A tryptophan on one of the helices of flagellar protein FliT, from Rhodopseudomonas, marks the site addressed here by a 118-residue nanobody. Leucine, methionine and phenylalanine lie nearby, along with charged residues from neighbouring helices.

Target sequence: MAHTLEQKIIGLLEQETALRQWLEQMRALIKDSRGVTVIAGLSPAETEEFLRLDPQIRAHRGAMSQTEFEAARERHAELKDKIDTALQDNAIESLSDWGGAAARG

Starting nanobody: ELQLVESGGGLVQAGGSLTVSCAASGFTVSDYNMGWSRQAPGKERELVAYIYNKGLTTYEDTVKGRFTISRDNAKNTLYLQMNSLKPEDTAMYYCARYDLSEGFIFYWGQGTQVTVSG

Here is the predicted structure of the unmutated complex.
């Protein structure tokens, strides 16, 4: 019962093998302060929401009305912007670790 | 019509160098995050080099210092320069466009084989 949201997140990631692998390679699947798996830049609830919306937007599932699809696309774009920002910030920090900053350990 | 065509693979001796290319059509390479992945027989495909649309690059640890990803915007082409090649670099190399704006989508071509002997 504890971690029902994390169980959903793990299940959704298992359905999205290619996305999961890409997120792992980008070091974007992380644990938050409570140990819950999240996508960098997102809360646990936002992570579940993104993972549920992404395949719907990608494939345009026929169960949604036009109004529902447009709302889903807009919400997906908001979450994507958070992810993009976090990924670029992580890449900048990783580059700093590569350069002369290696002396810091 | 979105298309990615890899080329430039071949047989090279260990310690050698090779550049593979990815000609893109239907979109502008510099507008997207792009990458090179590789897949060796019996293994999962792995991302080895990545270039953000703004130019920042990242690399998988085992290729850092040996591989360089770059692009030529005039030719709309992505490159992977591979130096100090090892037999474990033997794989099919795929160019990919990564895009989250319309849902997560991989676009990649047929790949180009790189074989490192010795």
């Amino acid at each position: 019962m504890a971690h029902t949201l994390e169980q959903k997140i793990i299940g959704l990631l298992e359905q999205e093998t290619a996305l999961r692998q890409w997120l792992e390679q980008m070091r974007a699947l992380i644990k938050d302060s409570r140990g819950v798996t999240v996508i960098a830049g997102l809360s646990p609830a936002e992570t579940e929401e993104f993972l549920r919306l992404d395949p719907q937007i990608r494939a345009h599932r026929g169960a949604m009305s036009q109004t529902e699809f447009e709302a889903a696309r807009e919400r997906h774009a908001e979450l994507k912007d958070k992810i993009d920002t976090a990924l670029q910030d992580n890449a900048i920090e990783s580059l700093s670790d590569w350069g002369g900053a290696a002396a810091r350990g | 019509e979105l298309q990615l065509v890899e080329s430039g693979g071949g047989l090279v001796q260990a310690g050698g160098s090779l550049t593979v290319s990815c000609a893109a059509s239907g979109f502008t390479v510099s507008d997207y995050n792009m990458g090179w992945s590789r897949q060796a027989p019996g293994k999962e495909r792995e991302l080895v080099a990545y270039i953000y649309n703004k130019g920042l690059t990242t690399y998988e640890d085992t290729v850092k210092g040996r591989f360089t990803i770059s692009r030529d915007n005039a030719k709309n082409t992505l490159y992977l320069q591979m130096n100090s090649l090892k037999p474990e670099d033997t794989a099919m190399y795929y160019c990919a466009r990564y895009d989250l704006s319309e849902g997560f989508i991989f676009y990649w071509g047929q790949g180009t084989q790189v074989t490192v002997s010795g």

All structures and binding effects were computed, not measured. Residues are numbered sequentially along each chain, with no antibody scheme, and every mutation belongs to the nanobody.

In the starting model, that tryptophan, FliT Trp22, was met by the nanobody's Tyr50 from CDR2 and Tyr98, Leu100 and Phe104 from CDR3. CDR2 also reached the target stretch from Leu87 to Leu95. This design was the first lead, and each variant was built on the best one so far.

In the presence of Y50L+Y98R, predicted binding to FliT appeared diminished. Both tyrosines had rested against target Trp22, and Tyr50 also touched target Met26. The variant could not be placed reliably, so its contacts were unknown. Removing aromatic rings from around the indole was a plausible cost, though neither mutation could be blamed alone.

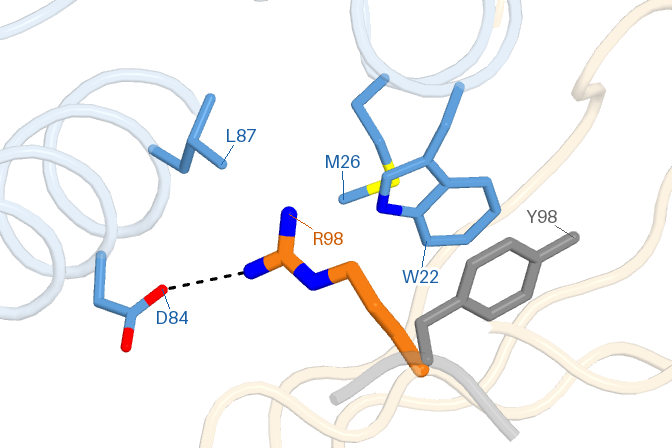
Y98R beside FliT Trp22, Met26, Asp84 and Leu87, with the old side chain gray, the new one orange and target residues blue. The close-ups each come from a single predicted structure, whose polar contacts are dashed; the text follows the consensus of the predictions, so the two can differ.

The modelled interaction between FliT and the L100W+F104K variant suffered. In CDR3, Leu100 had contacted target Trp22 and Lys80, while Phe104 covered target Ala18, Leu19 and Trp22. No dependable pose emerged. A charged lysine would suit that apolar patch poorly, and the bulky tryptophan may have added crowding.

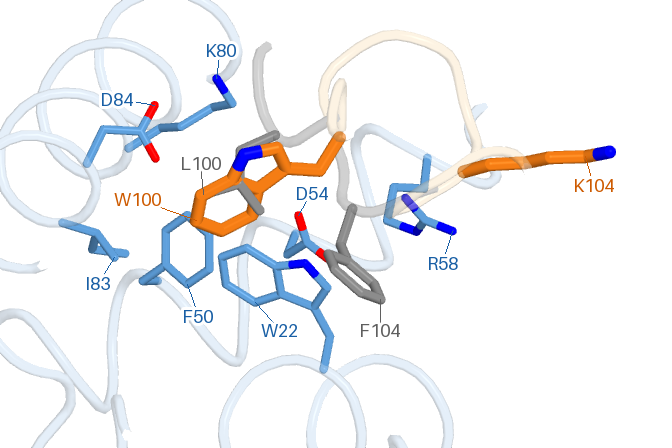
L100W+F104K among FliT Trp22, Phe50, Asp54, Arg58 and Lys80.

The Y50F+S101Y variant was predicted to bind less strongly. It removed the hydroxyl from the CDR2 ring lying on target Trp22 and Met26, and put a large ring in place of a CDR3 serine touching target Lys80. With the new arrangement uncertain, either change could have been responsible.

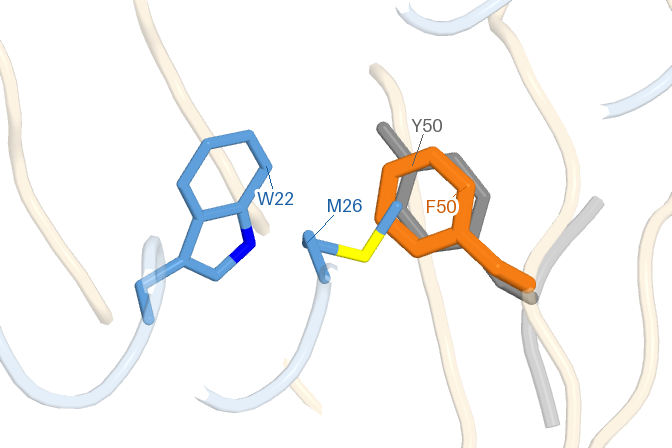
Y50F next to FliT Trp22 and Met26.

L56Q+L100K amounted to a downgrade in computed binding. Leu56 of CDR2 had lain against target Ala91, Ile92 and Leu95, and Leu100 of CDR3 against target Trp22 and Lys80. The model gave no trustworthy placement, but both mutations made greasy contacts polar, and the new lysine might have been repelled by FliT Lys80.

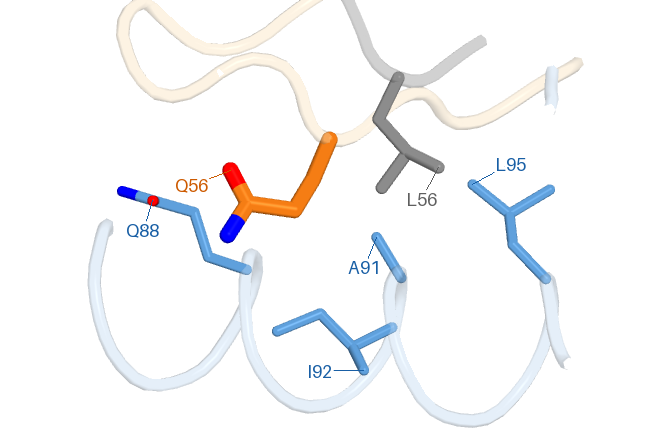
L56Q near FliT Gln88, Ala91, Ile92 and Leu95.

Against the current lead, L56Y likely tied on predicted binding. The tyrosine kept no consistent contact with FliT, giving up the leucine's packing on target Ala91, Ile92 and Leu95. That suggested this edge of CDR2 contributed little.

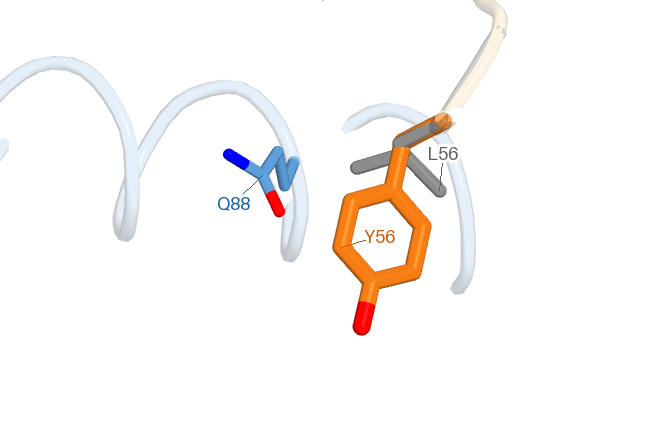
L56Y near FliT Gln88, with the old binder superposed on the new pose.

With T57F present, modelled binding appeared unaffected. Thr57 in CDR2 had made no lasting contact, whereas the phenylalanine reached target Leu95 and Ala101. The nanobody's Leu56 meanwhile let go of Leu95, so one hydrophobic contact may simply have replaced another.

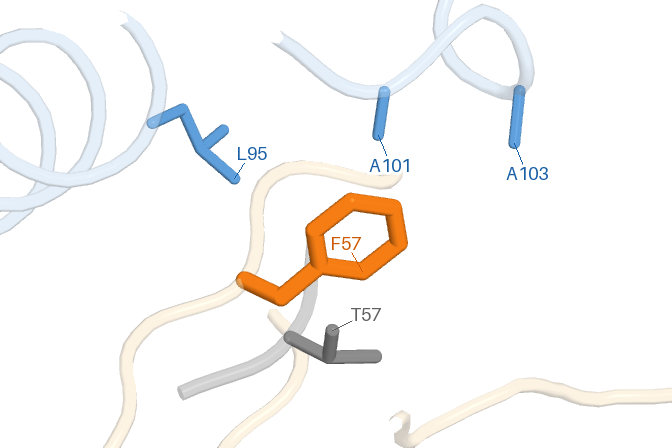
T57F with FliT Leu95, Ala101 and Ala103.

The predicted interaction between FliT and the G103Y variant weakened. Gly103 in CDR3 had only grazed target Asp54, Ile57, Arg58 and His76, and the variant had no well-defined pose. Glycine fits tight spaces and allows unusual backbone angles, and a tyrosine could have spoiled either advantage.

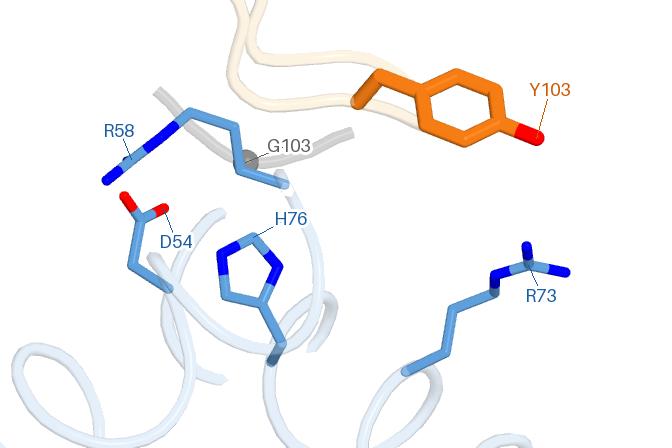
G103Y laid onto the earlier pose, beside FliT Asp54, Arg58, Arg73 and His76.

The L100F variant was predicted to bind far more strongly, and it became the current lead. The phenylalanine met the same target residues as the leucine, Trp22 and Lys80, while the nanobody's Leu56 lost touch with target Leu95. The contacts alone therefore did not explain the gain. Perhaps a flat ring filled the space beside the indole and the lysine's aliphatic stem better than a branched chain.

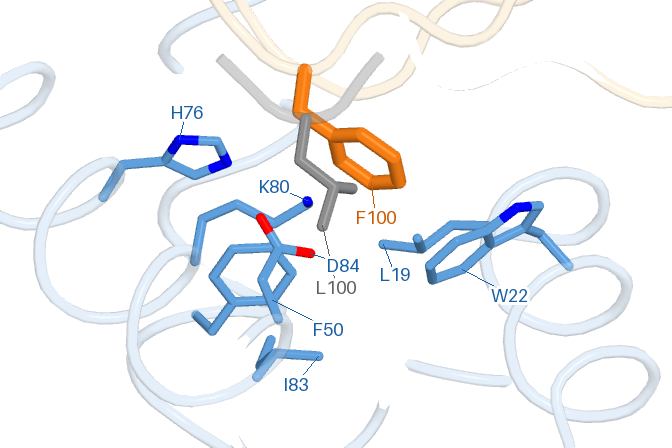
L100F among FliT Leu19, Trp22, Phe50, His76 and Lys80.

Y50F+G103R, added to L100F, was a severe downgrade in expected binding. The CDR2 ring on target Trp22 and Met26 again lost its hydroxyl, and a long cation replaced the glycine near target Asp54 and Arg58. No reliable complex resulted. The earlier G103Y result cast suspicion on the arginine without clearing Y50F.

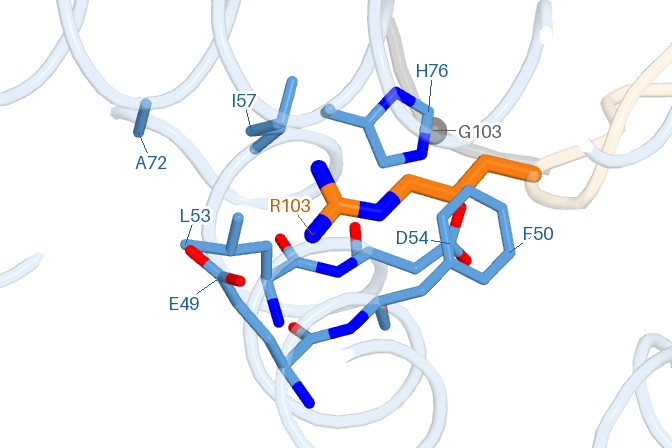
G103R laid onto the earlier pose, near FliT Phe50, Asp54, Ile57 and His76.

Against the current lead, F104Y lost heavily on predicted binding. The nanobody's Phe104 had set its ring on target Ala18, Leu19 and Trp22, with backbone hydrogen bonds to target Asp54 and Arg58. The variant's placement was uncertain, but only a hydroxyl had been added, which suggested a snug apolar site with no room or partner for it.

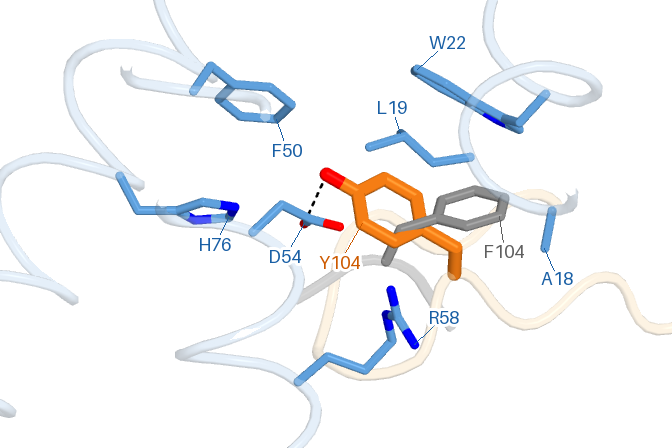
F104Y among FliT Ala18, Leu19, Trp22, Asp54 and Arg58.

In the presence of F100S, computed binding appeared greatly diminished. The ring's packing on target Trp22 and Lys80 vanished, and the serine merely brushed target His76. The nanobody shifted, so that its Asn33 hydrogen-bonded to target Asp84 and its Phe106 met target Trp22. These gains apparently could not replace a large hydrophobic side chain at position 100.

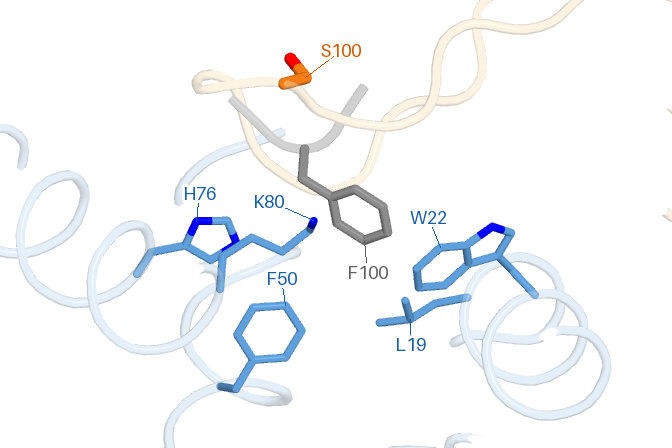
F100S with FliT Leu19, Trp22, Phe50, His76 and Lys80.

The interaction between FliT and the Y52L variant was predicted to suffer. In the current lead, Tyr52 of CDR2 leaned on target Gln88, whereas the leucine made only glancing contact with target Asp84. The shorter, branched side chain probably could not span the gap to that helix.

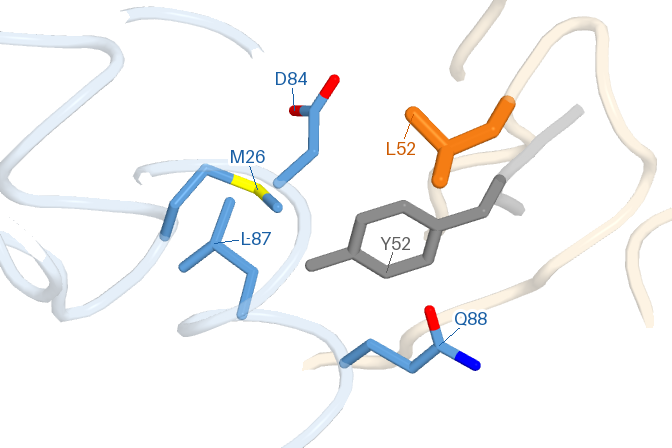
Y52L beside FliT Met26, Asp84, Leu87 and Gln88.

The G103K variant was expected to bind far less strongly. It yielded no credible pose to compare with the glycine's light contact on target Asp54, Ile57, Arg58 and His76. Since a flexible cation and a neutral ring had now each lost ground alone, limited space or backbone geometry seemed a better explanation than charge.

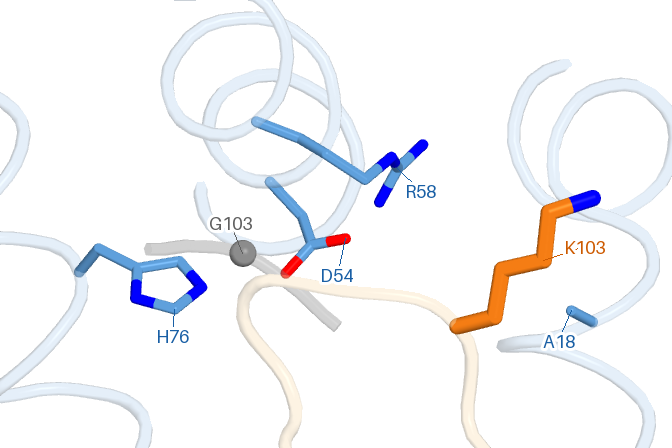
G103K laid onto the earlier pose, near FliT Ala18, Asp54, Arg58 and His76.

Y98E+E102Y counted as an upgrade to predicted binding, and both mutations joined L100F in the current lead. The nanobody's Glu98 kept the tyrosine's packing on target Trp22, added a hydrogen bond to it and formed a salt bridge with target Lys80, despite lying near the like charge of target Asp84. At position 102, the tyrosine traded a salt bridge with target Arg73 for packing against that arginine and target Phe69.

Elsewhere in CDR3, Phe100 gained contact with target Leu19 and Phe50 and a backbone hydrogen bond to target His76. FliT Arg58 lost its hydrogen bond to the nanobody's Phe104 backbone and its contact with the adjacent Ile105. The loop seemed to have settled more favourably, but the credit could not be divided between the mutations.

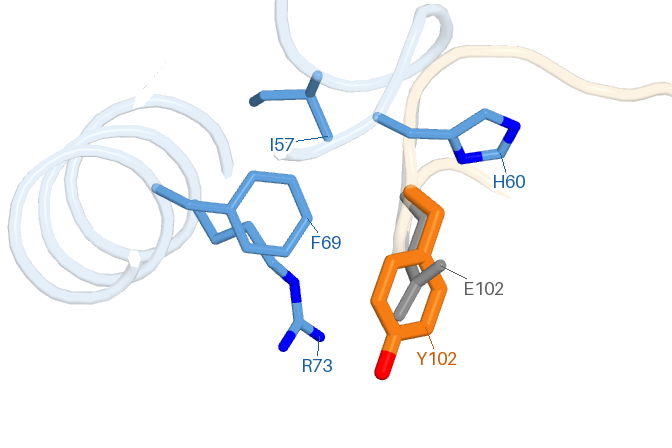
E102Y with FliT Ile57, His60, Phe69 and Arg73.

Against the current lead, Y59F+G103A lost by a wide margin on modelled binding. Tyr59 in CDR2 had no stable contact with FliT, while Gly103 skimmed the target surface around Asp54 and His76. The variant could not be positioned with confidence. Even a methyl group may have been too much at position 103, although an indirect effect of Y59F remained possible.

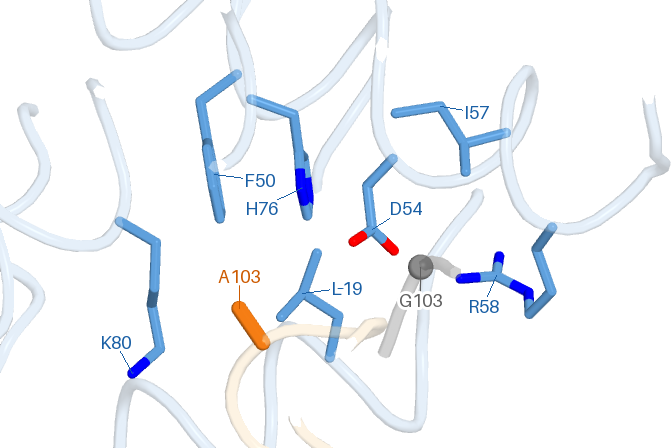
G103A laid onto the earlier pose, among FliT Asp54, Ile57, Arg58 and His76.

With Y52F, predicted binding appeared essentially unchanged, and the lead kept its tyrosine. The phenylalanine preserved the packing on target Leu87 and Gln88 and also reached target Met26. Taken with Y52L, this suggested that the ring mattered more than its hydroxyl.

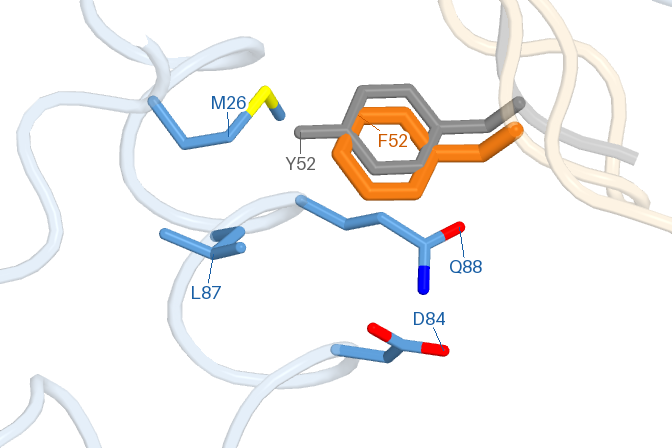
Y52F beside FliT Met26, Asp84, Leu87 and Gln88.

The computed interaction between FliT and the F106L variant benefited greatly, and the mutation was kept. Leucine at this CDR3 position lay against target Trp22, as the phenylalanine had. The nanobody's framework Leu47 now also reached the indole, while its Phe100 no longer did. A smaller side chain may have let the tryptophan seat more comfortably, though these modest contact changes did not fully explain so large a gain.

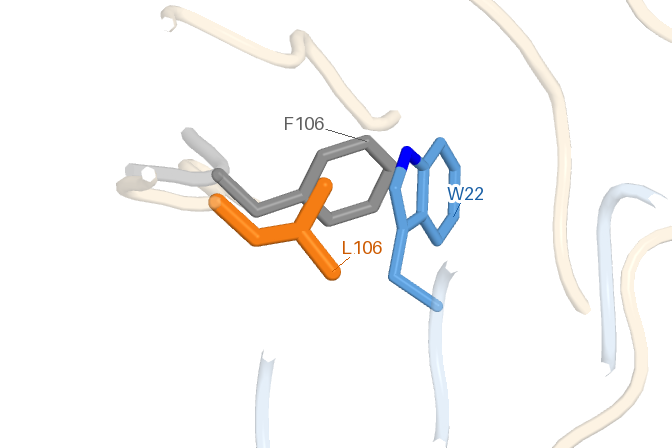
F106L against FliT Trp22.

The best design overall was L100F+Y98E+E102Y+F106L, with a confidently modelled interface and predicted binding far better than the start.

Final sequence: ELQLVESGGGLVQAGGSLTVSCAASGFTVSDYNMGWSRQAPGKERELVAYIYNKGLTTYEDTVKGRFTISRDNAKNTLYLQMNSLKPEDTAMYYCAREDFSYGFILYWGQGTQVTVSG

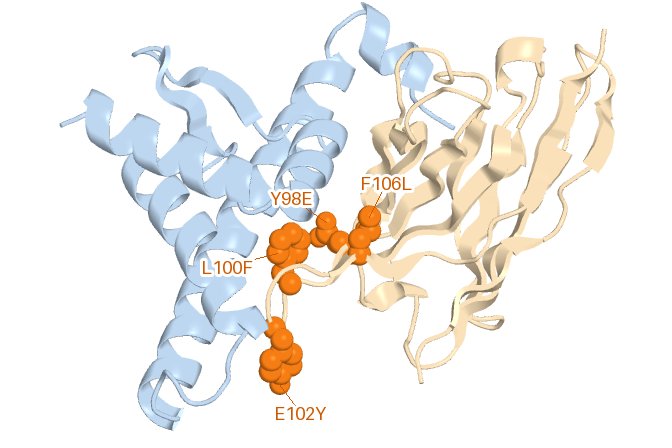
The whole final complex, with FliT pale blue, the nanobody pale orange and the side chains that differ from the start as orange spheres.

The predictions favoured a binder that surrounded FliT Trp22, here with Leu47, Tyr50, Glu98, Phe104 and Leu106. In CDR3 they preferred phenylalanine at 100, against target Leu19, Phe50, His76 and Lys80, with glycine at 103, phenylalanine at 104 and leucine over phenylalanine at 106. Glutamate at 98, facing target Trp22 and Lys80, and tyrosine at 102, on target Phe69 and Arg73, were favoured as a pair. In CDR2, either tyrosine or phenylalanine served at 52, while new rings at 56 or 57 brought no benefit. Tyr50 was the cautious choice, having been changed only alongside other residues. The clearest things to avoid, by these predictions, were a bulky side chain at 103, a hydroxyl on the ring at 104, a small polar residue at 100 and loss of the ring at 52.